Interviewer: How does this 77-residue minibinder sit on its target, a bacterial cupin type-2 domain-containing protein?

Target sequence: MPKIDLSTLSRSTGSSYPASHDAAMVGRSSLRIGDAAGLTQFGVNLVRLEPGALSSLRHWHEQQDEFLMVTDGALTLIEDNGETLLQRGDCAAFPAGVANGHHLINRSAAPASFLVIGTRTSQEVAWYSDLDMKVTVQDRVMTYTRRDGSAMDREDAP

Starting design: MDEEQVKRRARILWPDLRESAERNGLDLKDEKAVIKWAKRVAKILGGPEAAVFLLAMVYVILDVKEKLERGESVDDQ

In silico complex, binder last:
């Protein structure tokens, strides 16, 4: 039976970001539902944000679509052009190639959660709108660099 | 965000911050390195979120000092 029993999954913390950038992700944890079910073509994650936590560093993708739905509590969506409060059941979608840096923040006093789906591609570039940083994906290998392609500072990189 | 909200959020976040610092190889006993690192992360966050992070880091530092004090008290004898 393809029902996924969420109670059997372990919560993941941390990120793929360089060390100091990874530390900015405290209070974020996830259930990697898609991976647990053997899905490979896109990620499906149920993400929990403690008060004050970020979903990610603000960014957009050249190749990968992203979709999310708030499943519990309230979250503020921050985009290039402003902020929107999302309540339980609200959705947002970010088509690949649209240069609109986005992420969520929990500005409430209670934990909140959202379901996020992102496509996976063999090549990708994602741009971090508030930082001199990008990530390039080639054959599933992520490489973080400055926007001009140069290496990150030693304290930012592993 | 008001001061009480900052305190409440920092109290929630500081255990995760301790784990992140250790995962990333920060020596929590080296206060100079901890302060330098905390300032760098706060710059990445910006705004009110930076204040929450910095206060959470203070809680981490206090926790480390409390544990060293216990060990130092044993050694002082």
């Amino acid at each position: 039976m393809p029902k996924i029993d969420l109670s059997t999954l372990s919560r993941s913390t941390g990120s793929s970001y360089p060390a100091s950038h990874d530390a900015a992700m405290v209070g974020r944890s996830s259930l990697r539902i898609g991976d647990a079910a053997g899905l490979t073509q896109f990620g499906v994650n149920l993400v929990r944000l403690e008060p004050g936590a970020l979903s990610s560093l603000r960014h957009w993708h050249e190749q990968q679509d992203e979709f999310l739905m708030v499943t519990d509590g309230a979250l503020t969506l921050i985009e290039d052009n402003g902020e929107t409060l999302l309540q339980r059941g609200d959705c947002a979608a970010f088509p690949a190639g649209v240069a609109n840096g986005h992420h969520l923040i929990n500005r409430s006093a209670a934990p909140a959660s959202f379901l996020v789906i992102g496509t996976r591609t063999s090549q990708e570039v994602a741009w971090y709108s508030d930082l001199d940083m990008k990530v390039t994906v080639q054959d599933r290998v992520m490489t973080y660099t400055r926007r001009d392609g140069s290496a990150m500072d030693r304290e930012d990189a592993p | 965000m008001d001061e009480e909200q900052v305190k409440r959020r920092a109290r929630i976040l500081w255990p995760d911050l301790r784990e992140s610092a250790e995962r990333n190889g920060l020596d929590l006993k080296d206060e100079k390195a901890v302060i330098k690192w905390a300032k760098r992360v706060a710059k990445i966050l910006g705004g009110p979120e930076a204040a929450v992070f910095l206060l959470a880091m203070v809680y981490v530092i206090l926790d480390v000092k409390e544990k060293l004090e216990r060990g130092e008290s044993v050694d002082d004898q």

Designer: The structures and outcomes here are all model predictions, so experiments might show something different. The binder's first helix runs from target Pro51 and Arg107 past Val26 to Asp22. Its second lies against the target's helix at Ser20 to Ala24 and forms salt bridges with target Glu155 and Asp156. Its third reaches target Ile105 and Arg107.

Interviewer: What happens with Arg9Phe and Ser20Lys in the first helix?

Designer: Arg9 touches target Pro51 and hydrogen-bonds to the backbone of Arg107 and Ser108; binder Ser20 only grazes the target. The variant ranks higher and becomes the current lead. Phe9 rests on target Pro51, while Lys20 gains a salt bridge to target Asp22 and a hydrogen bond to Thr13's backbone. Either mutation could be responsible.

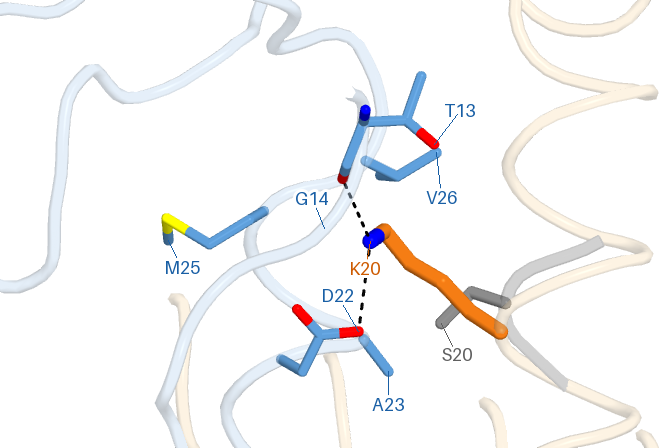
Ser20Lys near target Thr13, Asp22 and Val26, with the old side chain gray, the new orange and target residues blue. Dashes in these pictures mark polar contacts in a single prediction; only those that persist from model to model count as bonds in the text.

Interviewer: And Arg40Tyr, in the second helix?

Designer: Arg40 forms salt bridges with target Glu155 and Asp156. The mutation is computed to be strongly unfavorable. No reliable pose emerges, perhaps because this acidic patch loses a positive partner.

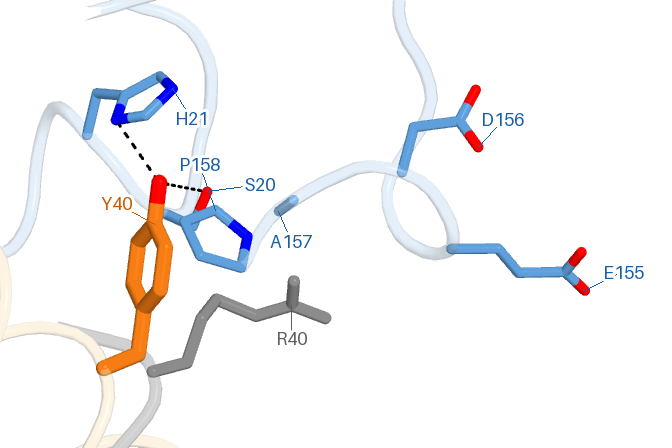
Arg40Tyr beside target Glu155 and Asp156.

Interviewer: What about Arg40Leu, replacing that same salt-bridging arginine?

Designer: It ranks far lower than the current lead, again without a dependable pose. Leucine is also uncharged, suggesting the same explanation.

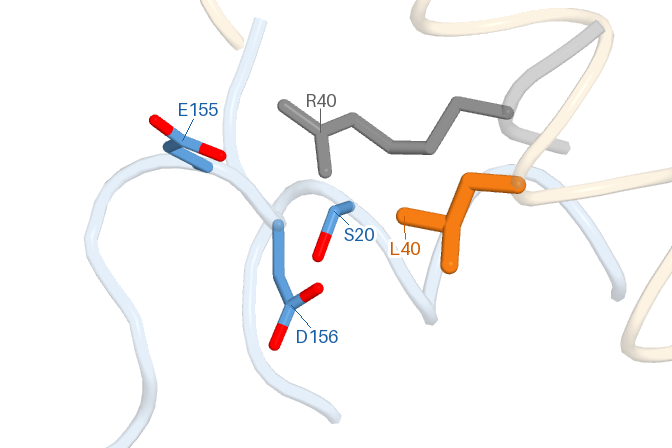
Arg40Leu near target Ser20, Glu155 and Asp156.

Interviewer: And Arg40Lys, facing those acids?

Designer: This is predicted to improve binding and is kept. Lys40 only brushes the acids, while binder Leu26 gains contact with target Pro158. Positive charge may matter more here than close salt bridges, though the contacts hardly explain lysine's advantage.

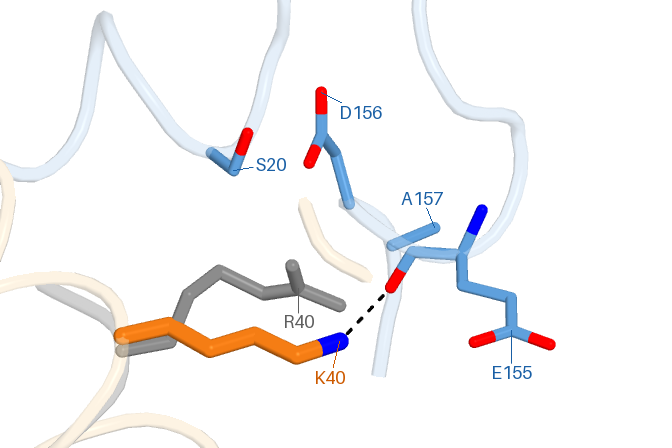
Arg40Lys with target Glu155 and Asp156.

Interviewer: How does Ile12Val fare in the first helix?

Designer: Ile12 leans on target Glu50. The predicted effect is negative, so isoleucine stays. Valine still reaches Glu50, but binder Leu26 loses target Pro158. The smaller side chain may bury less surface.

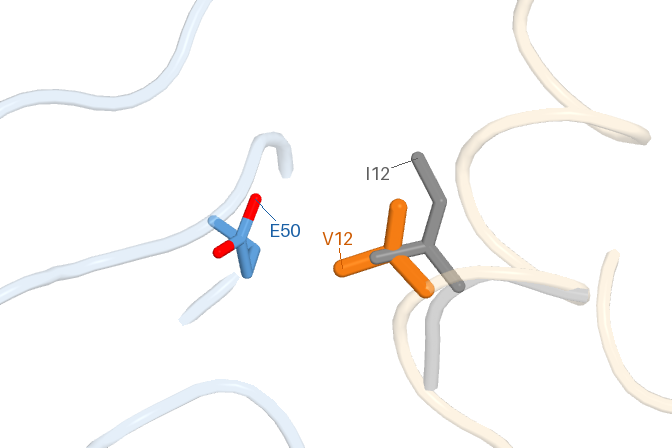
Ile12Val beside target Glu50.

Interviewer: What about Leu13Ala, Asp16Glu and Glu19Lys along that helix?

Designer: Leu13 touches target Val26 and Glu50, Asp16 meets target Thr13, Val26 and Gly27, and Glu19 hydrogen-bonds to target Thr13. The combination is predicted to destabilize the complex greatly. Ala13 loses Glu50, and binder positions 16, 19 and 20 all lose Thr13, which plausibly contributes.

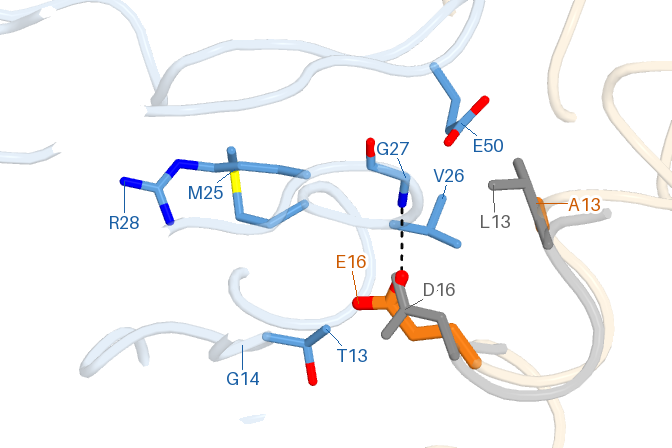
Asp16Glu and Leu13Ala near target Thr13, Val26, Gly27 and Glu50.

Interviewer: And Asp16Arg alone?

Designer: Asp16 hydrogen-bonds to the backbone of target Gly27, besides touching Thr13 and Val26. The charge reversal is computed to be favorable and joins the current lead. Arg16 instead forms a salt bridge with target Glu50, and neighboring binder residues shift toward target Pro51, Gly52 and Arg107. Complementing that acid probably outweighs the lost contacts.

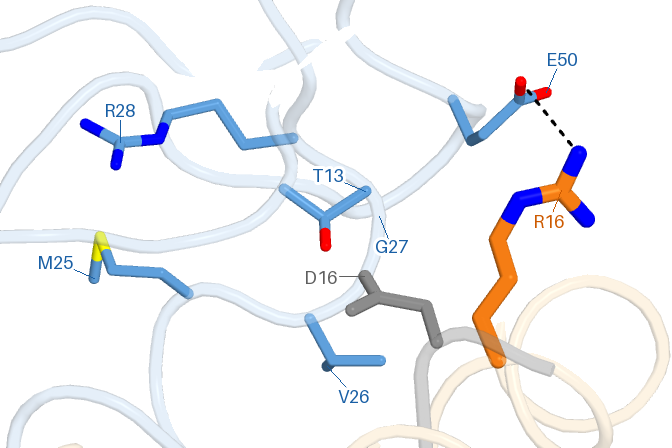
Asp16Arg among target Val26, Gly27 and Glu50.

Interviewer: What if Phe9Arg and Lys20Ser restore the starting residues?

Designer: Phe9 now covers target Pro51, Gly52 and Arg107, while Lys20 links target Thr13 and Asp22. Reverting ranks far lower, and the binder cannot be placed with confidence. At least one of these residues appears to remain important.

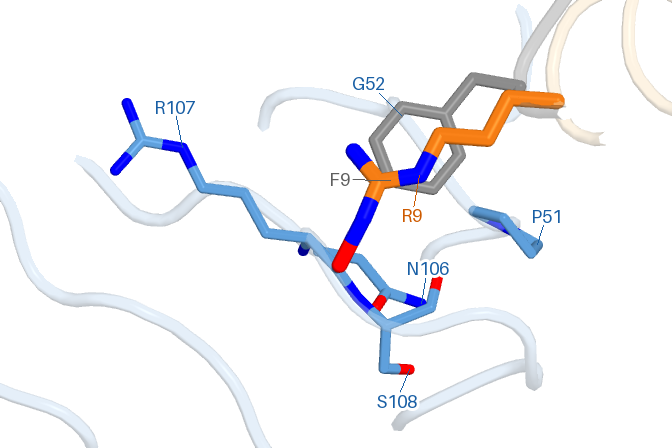
Phe9Arg near target Pro51, Gly52 and Arg107.

Interviewer: How about Gln5Val, Phe9Leu and Leu45Phe?

Designer: Gln5 skims target Arg107, Phe9 covers the Pro51 patch, and Leu45, in the second helix, touches target Ala24. Together they are predicted to impair binding severely. Yet Leu9 keeps the same partners and Phe45 adds target Leu54, so the contacts don't explain the drop.

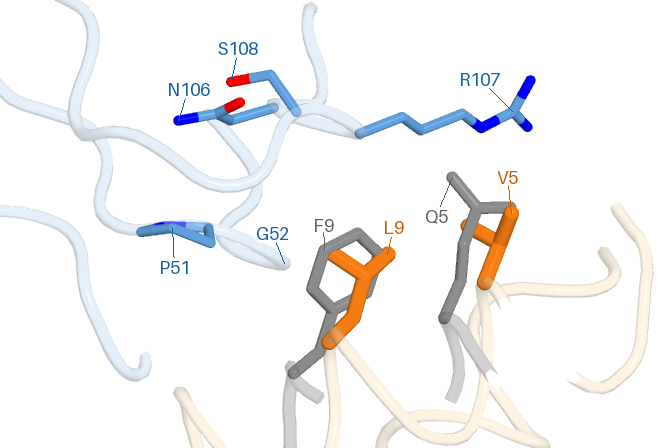
Phe9Leu and Gln5Val beside target Pro51 and Arg107.

Interviewer: And Ile12Met, Arg16Trp and Arg23Thr?

Designer: Ile12 now rests on target Pro51, Arg16 pairs with target Glu50, and Arg23 hydrogen-bonds to target Thr13. The predicted effect is strongly negative, leaving no trustworthy pose. Removing positive charges from a helix facing acids is one possible cause.

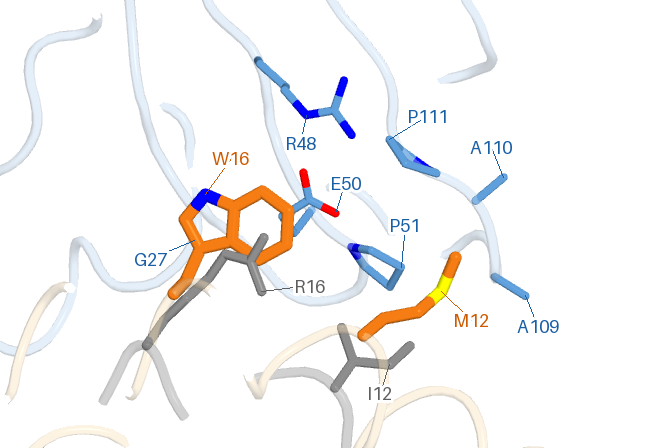
Arg16Trp and Ile12Met near target Glu50 and Pro51.

Interviewer: What do Phe9Met, Leu13Met and Leu17Asn do?

Designer: Phe9 and Leu13 sit against the target loop carrying Pro51 and Gly52, and Leu17 against target Val26. This variant ranks far lower. Both methionines keep contact, but Asn17 scarcely reaches Val26, and binder Lys20 loses its backbone hydrogen bond. A polar residue may suit that valine poorly, though its effect isn't isolated.

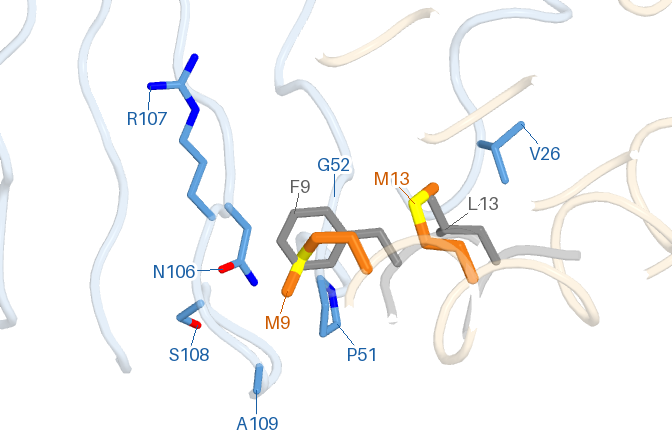
Phe9Met and Leu13Met with target Val26, Pro51 and Arg107.

Interviewer: What about Asn24Leu with Lys36Tyr?

Designer: Asn24 lightly touches target Ala19, Asp22 and Ala23; Lys36, in the second helix, just reaches target Glu155. The pair is computed to be highly unfavorable, and the pose becomes uncertain. Even loosely contacting positions may need polarity or charge near these acids.

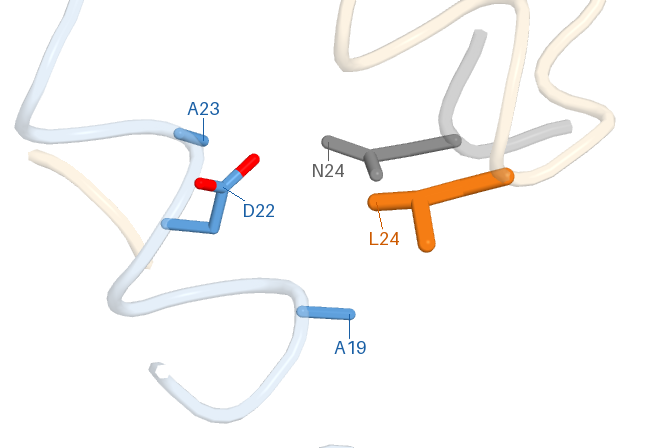
Asn24Leu, laid onto the earlier design's pose, near target Ala19, Asp22 and Ala23.

Interviewer: And Ile44Ala?

Designer: Ile44, in the second helix, nestles against target Ser20, His21 and Leu131. Trimming it is predicted to destabilize the complex sharply. Alanine makes only glancing contact, so the larger hydrophobic side chain probably supplies important packing.

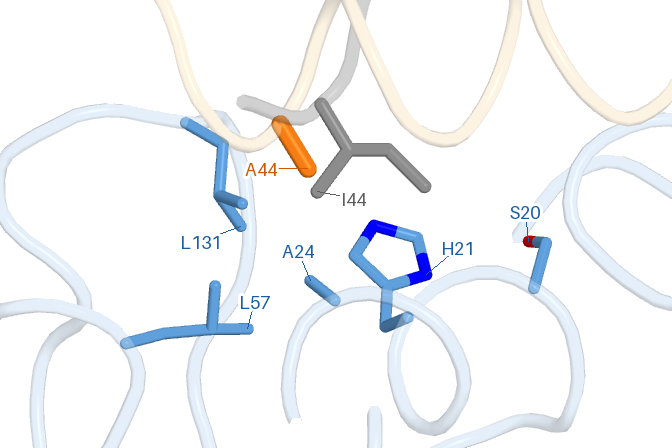
Ile44Ala among target Ser20, His21 and Leu131.

Interviewer: How do Gln5Glu, Arg11Lys and Asn24His fare?

Designer: Gln5 grazes target Arg107, Arg11 has no consistent target partner, and Asn24 brushes the target's helix. The variant ranks higher, and all three mutations carry forward. His24 settles against target Ala19 and hydrogen-bonds to Asp22, while contacts at the other two positions stay unchanged. Histidine is a plausible contributor, but the credit can't be separated.

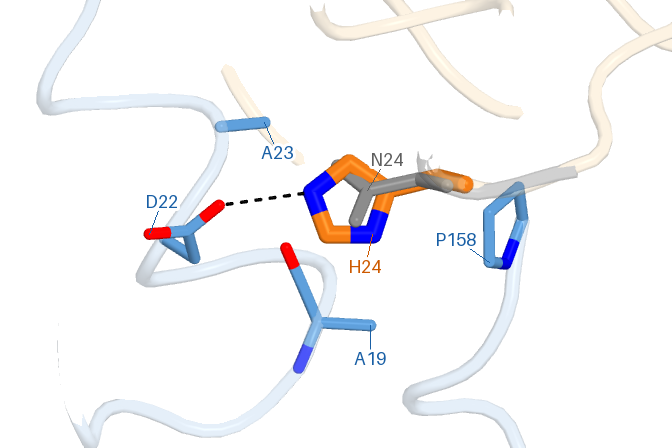
Asn24His beside target Ala19, Asp22 and Ala23.

Interviewer: What does Ile12Val do in this background?

Designer: Here Ile12 contacts target Pro51 rather than Glu50. Shortening it is again predicted to impair binding. Valine keeps the contact, so the cost may lie in a less snug fit.

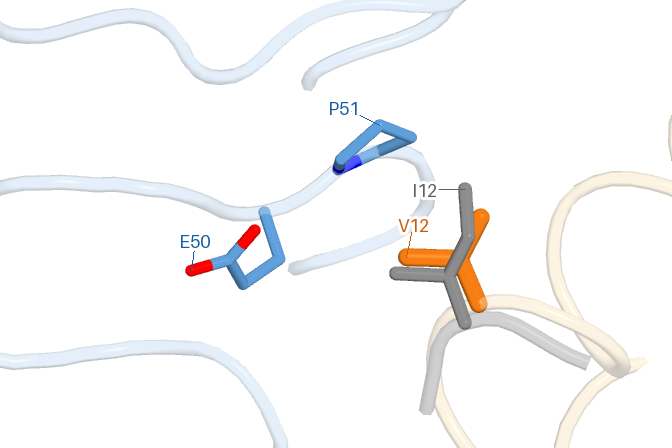
Ile12Val near target Glu50 and Pro51.

Interviewer: And Phe9Tyr, Lys20His and Ile44Tyr?

Designer: Phe9 covers target Pro51, Lys20 pairs with target Asp22, and Ile44 meets target His21 and Leu131. The variant ranks far lower, with no convincing pose. Histidine is mostly neutral and may give up the salt bridge, while either tyrosine could crowd its site.

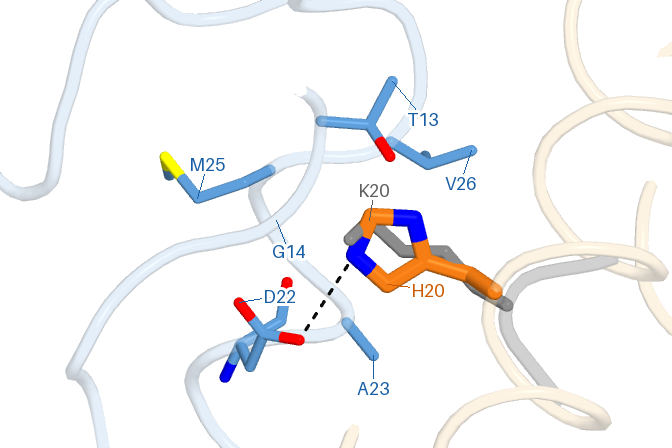
Lys20His with target Thr13, Asp22 and Val26.

Interviewer: Which design comes out best overall?

Designer: The one carrying Gln5Glu, Arg9Phe, Arg11Lys, Asp16Arg, Ser20Lys, Asn24His and Arg40Lys. It ranks far higher than the start, and its interface is predicted with confidence.

Final design: MDEEEVKRFAKILWPRLREKAERHGLDLKDEKAVIKWAKKVAKILGGPEAAVFLLAMVYVILDVKEKLERGESVDDQ

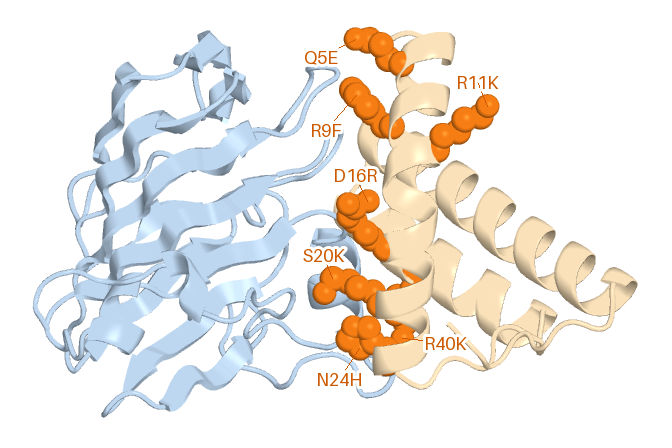
The final complex, with the target pale blue, the binder pale orange and side chains that differ from the start as orange spheres.

Interviewer: So what does this target want from a binder?

Designer: The predictions favor positive side chains facing its acids: binder Arg16 at target Glu50, Lys20 at target Asp22, and Lys40 at target Glu155, whose backbone it hydrogen-bonds to in the final design. Binder His24 offers Asp22 a further polar partner.

They also favor substantial hydrophobic side chains: binder Phe9, Ile12 and Leu13 over target Pro51 and Gly52, Leu17 on target Val26, and Ile44 against target His21 and Leu131. The evidence is clearest at binder positions 12, 16, 40 and 44, where mutations appear alone; the rest comes from combinations.

The predictions argue against putting an uncharged residue at position 40 or shrinking either isoleucine and, more tentatively, against placing hydrophobic residues beside the target's acids.